The target was a putative transposon-related DNA-binding protein from unclassified Caudoviricetes.

Target sequence: MDIMLKRMLSLIPKKENGKYVHGAKKEFCEAIGAPTNIVSEWEGGKTKSYRNYLYVVSAKYNVSVEWLKGETDEKGIKKGPIPEDEADNMMNPDYLKLNAANRAAIDAAIAAFLASQKSED

Starting minibinder sequence: NDDDDDEEEEKTLELINELADSLLSMMREARAAGGGDEALKNLVKSILRILYRSLSGKPRTNISAIAQVIFREQ

Every structure, gain, loss and unchanged result described here was estimated by computation, not measured.

Round 1 applied E8->R/L48->K to the starting design, the first parent, and was far inferior by the score. Binder E8 had lain against the like-charged target E120, and binder L48 against target M91. The variant could not be placed reliably. Putting lysine beside methionine may have cost more than relieving the repulsion gained.

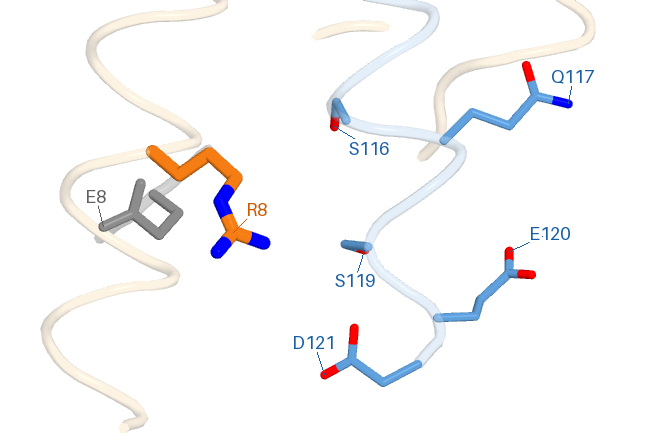
E8->R near target Q117, E120 and D121, with the old side chain gray, the new one orange and target residues blue. Dashes in these pictures mark polar contacts in a single prediction; some don't hold up in repeat predictions, and the text doesn't count them.

Round 2, I47->V/E73->N, left the score about level. In helix 2, the shorter valine met target I110 instead of I106, while binder N73 settled against target K79. The pose shifted and binder L15 and L51 left target F113, so gains and losses may have cancelled. The parent stayed.

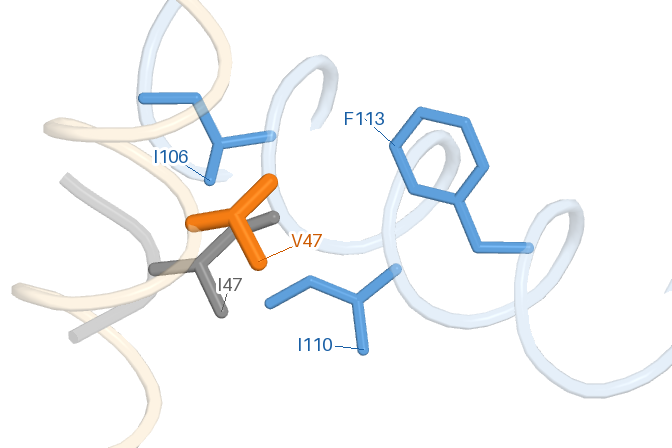
I47->V beside target I106, I110 and F113.

In round 3, S64->A/I66->T in helix 3 made little predicted difference and was not kept. Alanine gave up a glancing contact with target D88, and threonine only grazed target Y55, where isoleucine had packed. A new hydrogen bond from binder E10 to target N52 perhaps compensated.

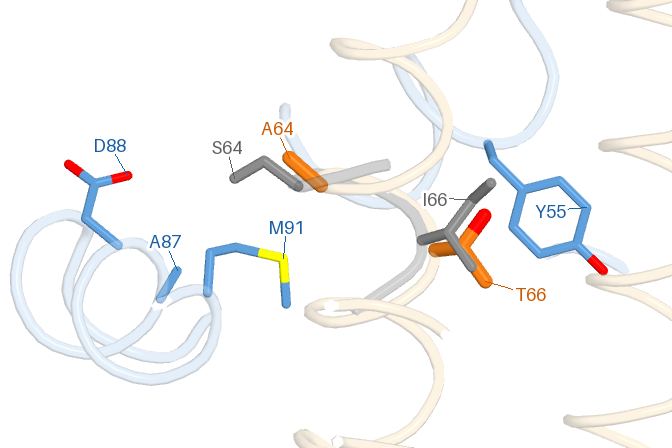
S64->A/I66->T with target Y55, A87, D88 and M91.

N17->H/A20->V, in round 4, was predicted to weaken binding greatly. In helix 1, N17 had hydrogen-bonded to the backbone of target R51, and A20 had rested on target Y55. No dependable complex emerged, possibly because this face had little room for larger side chains.

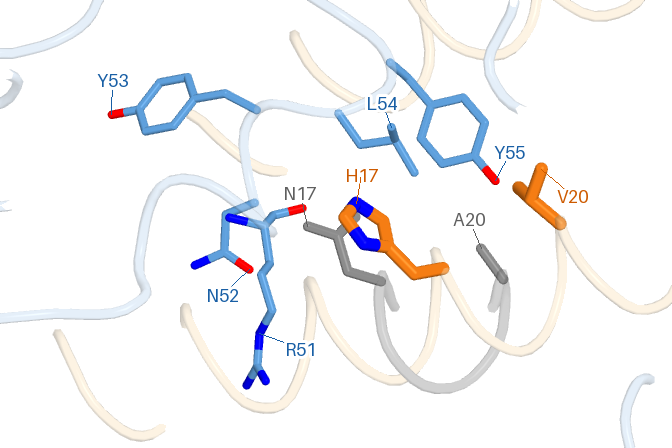
N17->H/A20->V facing target R51, N52 and Y55.

Round 5 brought N17->V/Q68->I, which was superior by the score and became the parent. Valine traded the hydrogen bond to target R51 for packing against N52, while isoleucine in helix 3 kept the contact with target A59. Compact nonpolar groups plausibly suited both sites, though neither swap was tested alone.

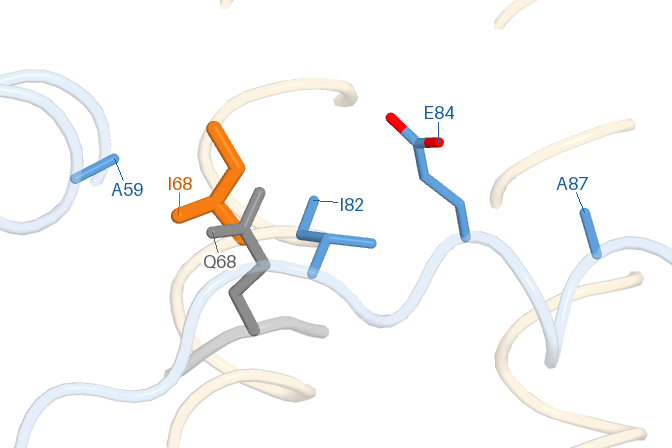
Q68->I among target A59, I82, E84 and A87.

With L43->F/S56->A, round 6 was far inferior by the score. Binder L43 had leaned on target I106 from helix 2, whereas binder S56, in a loop, had no lasting partner. The aromatic ring may have fitted poorly, but the variant's placement was too uncertain to tell.

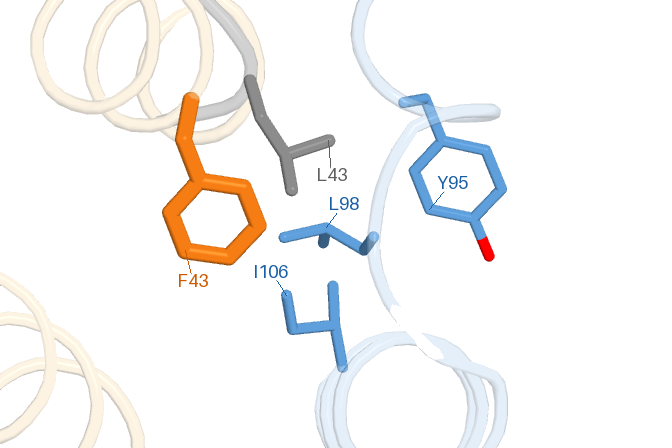
L43->F laid onto the parent's pose, near target Y95, L98 and I106.

Round 7, L55->M/R72->F, sharply weakened predicted binding. Binder L55 had made no steady contact. From helix 3, however, R72 had hydrogen-bonded to the backbone of target S58 and V63 and the side chains of S58 and N62, while lying against I77. Phenylalanine cannot supply those bonds, which may explain why no convincing pose remained.

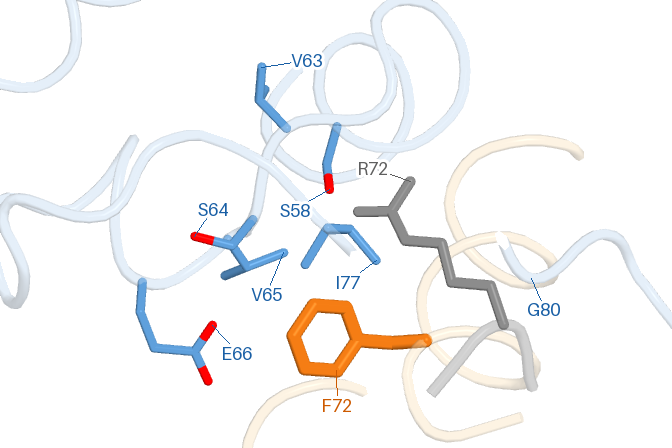
R72->F laid onto the parent's pose, by target S58, V63 and I77.

The helix 2 swaps of round 8, N42->I/R49->L, were much inferior by the score. Binder N42 had no regular partner, but R49 had rested on target M90 and hydrogen-bonded to its backbone. Losing that donor seemed the likelier reason the complex became ill-defined.

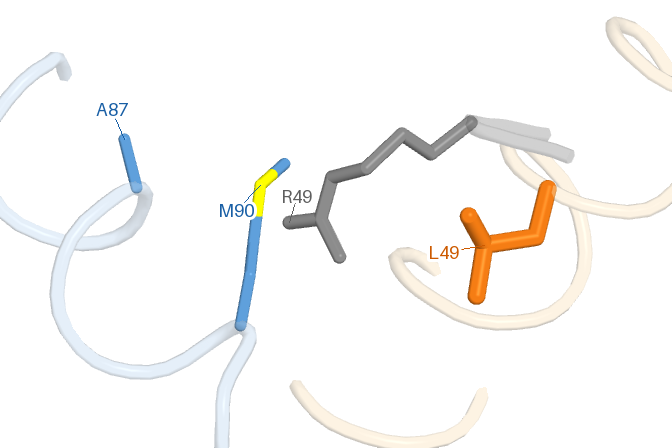
R49->L laid onto the parent's pose, beside target A87 and M90.

In round 9, D21->L/E38->D was predicted to weaken binding severely, and no trustworthy arrangement was found. D21 in helix 1 had formed hydrogen bonds with target Y55 and a salt bridge with K69, while binder E38 had been unengaged. Leucine's lack of a carboxylate probably mattered most.

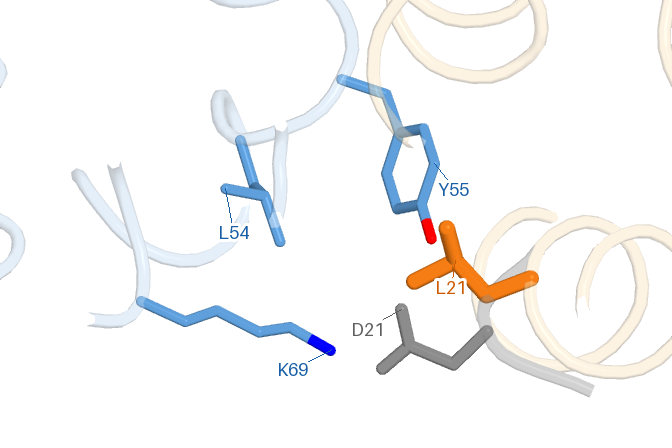
D21->L laid onto the parent's pose, with target L54, Y55 and K69.

Round 10 tried F71->D/R72->T, which proved far inferior by the score and left the pose unresolved. Binder F71 had no steady contact in this parent. Threonine can form hydrogen bonds, but was presumably too short to reach target S58, N62 and V63 as arginine had.

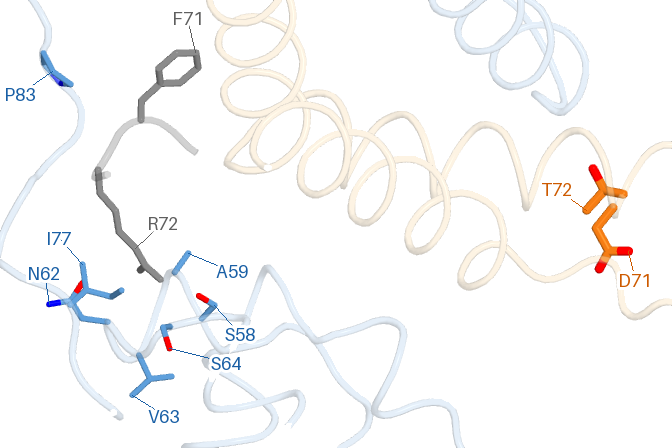
F71->D/R72->T laid onto the parent's pose, near target S58, N62, V63 and P83.

Predicted binding fell steeply with L55->Y/V69->S in round 11, and the binder's position became doubtful. V69 in helix 3 had nestled against target Y55, S58 and A59, a site that small, polar serine would probably fill poorly. The bulky tyrosine in the binder's loop could also have interfered.

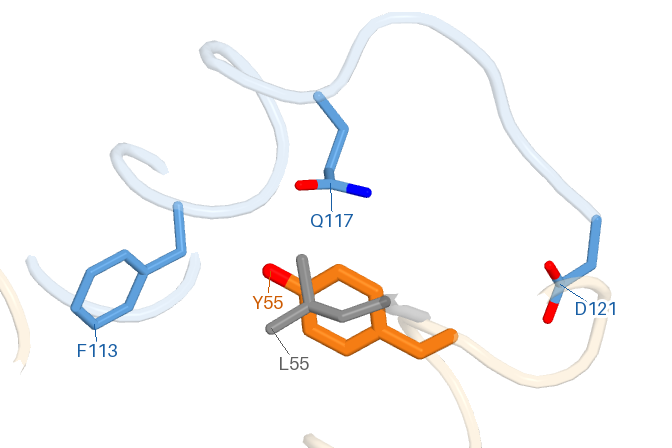
L55->Y laid onto the parent's pose, by target F113, Q117 and D121.

L43->N/K58->R made round 12 far inferior by the score. Binder L43 had touched target I106, and binder K58 had hydrogen-bonded to target Y53. A polar amide might have suited I106 poorly, or arginine might have disturbed the hydrogen bond. No reliable structure was available to decide.

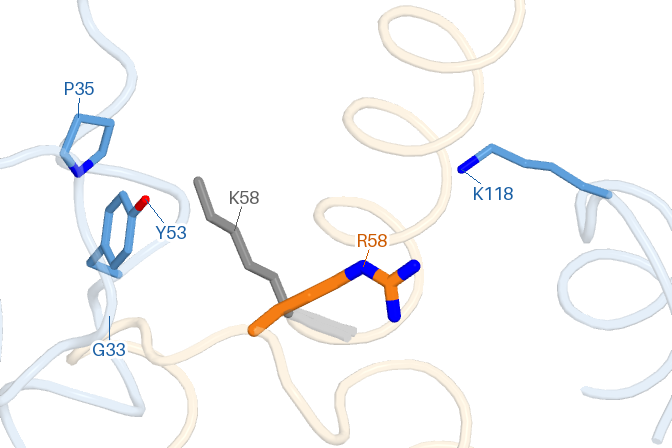
K58->R laid onto the parent's pose, near target G33, P35 and Y53.

Round 13 combined I16->L/R72->Y and was predicted to weaken binding greatly, yielding no credible complex. Binder I16 had only brushed target F113, so suspicion fell on the lost arginine. Tyrosine's hydroxyl was unlikely to reproduce its bonds to target S58, N62 and V63.

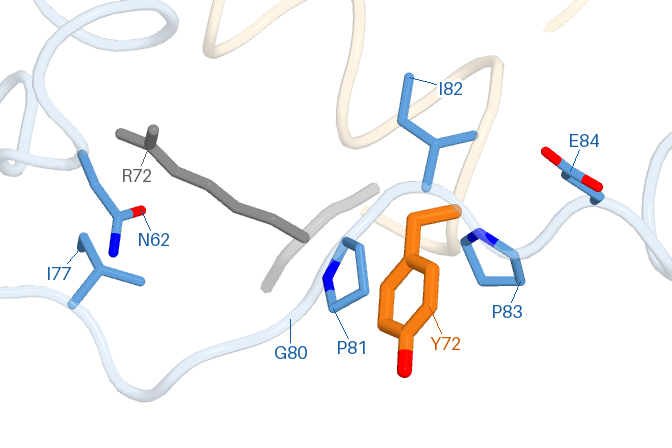
R72->Y laid onto the parent's pose, with target N62, I77 and I82.

In round 14, I16->M/L55->A was inferior by the score. Both new residues reached target F113, as did binder T12, and binder L19 met target I106 and A109. Yet the shifted pose separated binder L43 from target I106 and broke the bond from binder R49 to the target M90 backbone. The added packing apparently did not repay those losses.

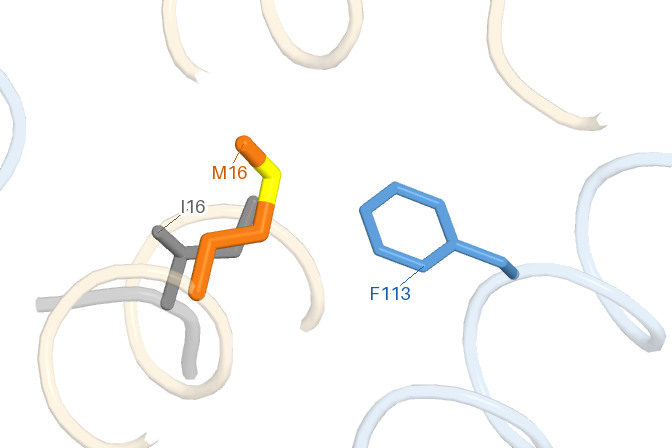
I16->M beside target F113.

Round 15, A20->G/I50->T, was predicted to strengthen binding and supplied the next parent. Where alanine had packed against target Y55, glycine made a backbone hydrogen bond to it, perhaps because removing the methyl let helix 1 approach. The pose shifted, and threonine in helix 2 lacked isoleucine's contact with target I110. Either swap could have contributed.

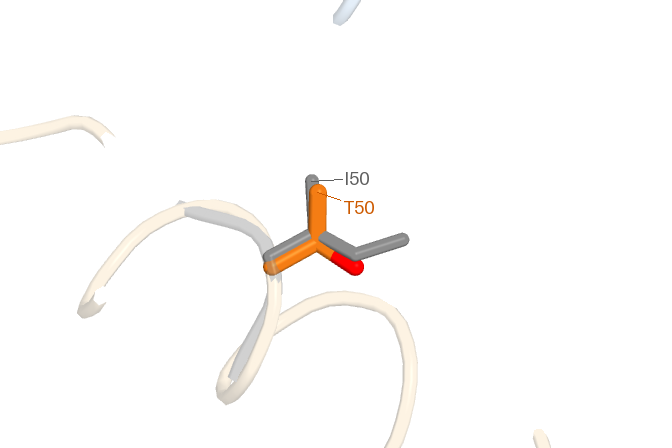
I50->T, with the old binder laid onto the new pose and no target residue near enough to draw.

The score hardly moved with L19->M/A33->I in round 16, and the parent was retained. In a shifted pose, binder residue 19 exchanged target I106 for F113, apparently an even trade of hydrophobic partners. Binder residue 33 remained unengaged.

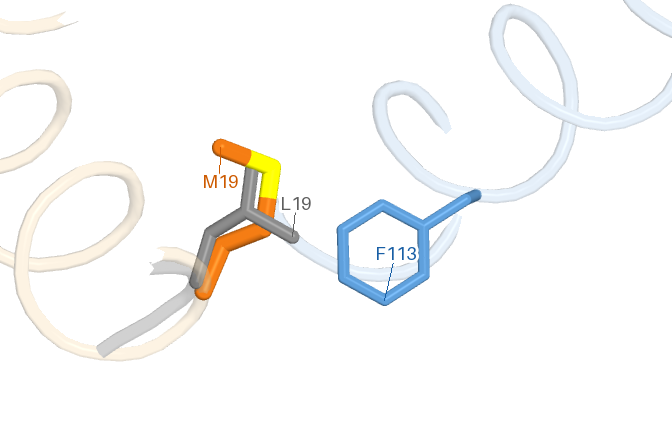
L19->M near target F113, with the old binder laid onto the new pose.

Round 17 introduced V17->F/A33->S and was far inferior by the score. Serine found no partner. Phenylalanine added target R51 to valine's contacts with N52 and Y55, and binder N62 bonded to the target N52 backbone. However, binder G20 and D21 lost their backbone hydrogen bonds to target Y55, and binder V69 left target S58. The ring seemed to have levered helix 1 out of position.

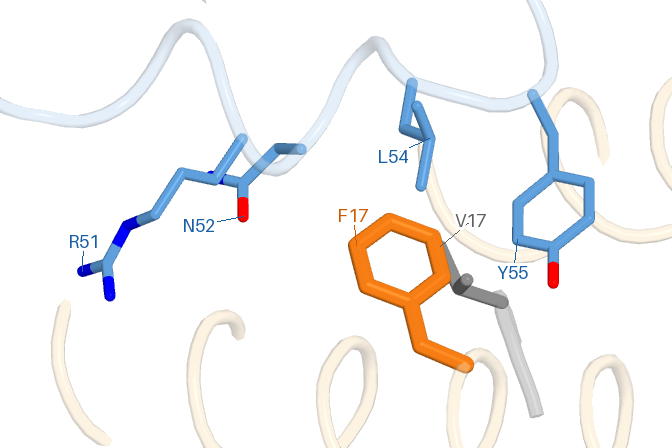
V17->F against target R51, N52, L54 and Y55.

In round 18, L43->R/S64->K was superior by the score and was kept. Serine had no steady partner, but lysine reached from helix 3 to form salt bridges with target E84 and D88, laying its aliphatic stem along A87 and M91. This was the likelier source of the gain, since binder residue 43 had no steady contact in either parent or variant. As the pose shifted, binder R49 met target P93, binder E73 escaped the like-charged target E66, and binder L15 and L51 left target F113.

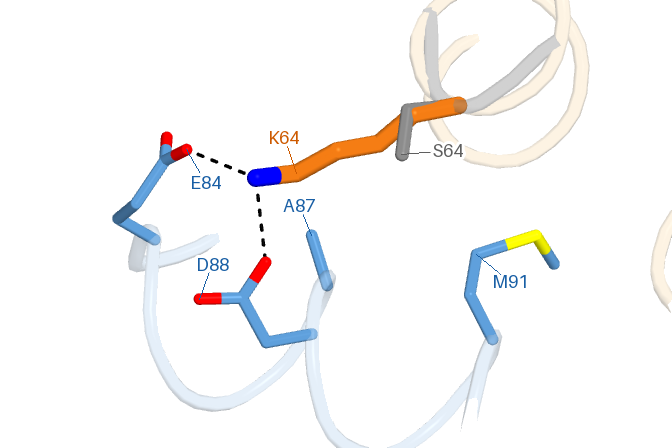
S64->K with target E84, A87, D88 and M91, the old binder laid onto the new pose.

The best design carried N17->V/A20->G/L43->R/I50->T/S64->K/Q68->I. It was far superior to the start by the score, and its interface was confidently predicted.

Final sequence: NDDDDDEEEEKTLELIVELGDSLLSMMREARAAGGGDEALKNRVKSILRTLYRSLSGKPRTNIKAIAIVIFREQ

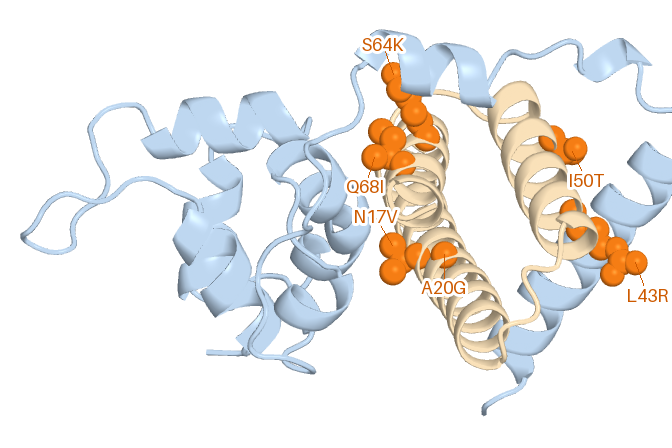
The final complex, with the target pale blue, the binder pale orange and side chains differing from the start as orange spheres.

The predictions favored a close fit around target Y55: compact valine at binder position 17, glycine at 20, aspartate at 21 to pair with target K69, and nonpolar I68 and V69 over target A59. They also favored long basic side chains on the binder, with R72 bonding to target S58, N62 and V63, R49 to the target M90 backbone, and K64 to target E84 and D88. Because swaps came in pairs, these preferences remained inferences, best supported for R72. The predictions disfavored designs with rings at 17, valine at 20, serine at 69, lysine at 48 against target M91, or replacements for binder D21, R49 and R72. Extra packing against target F113 brought no evident benefit.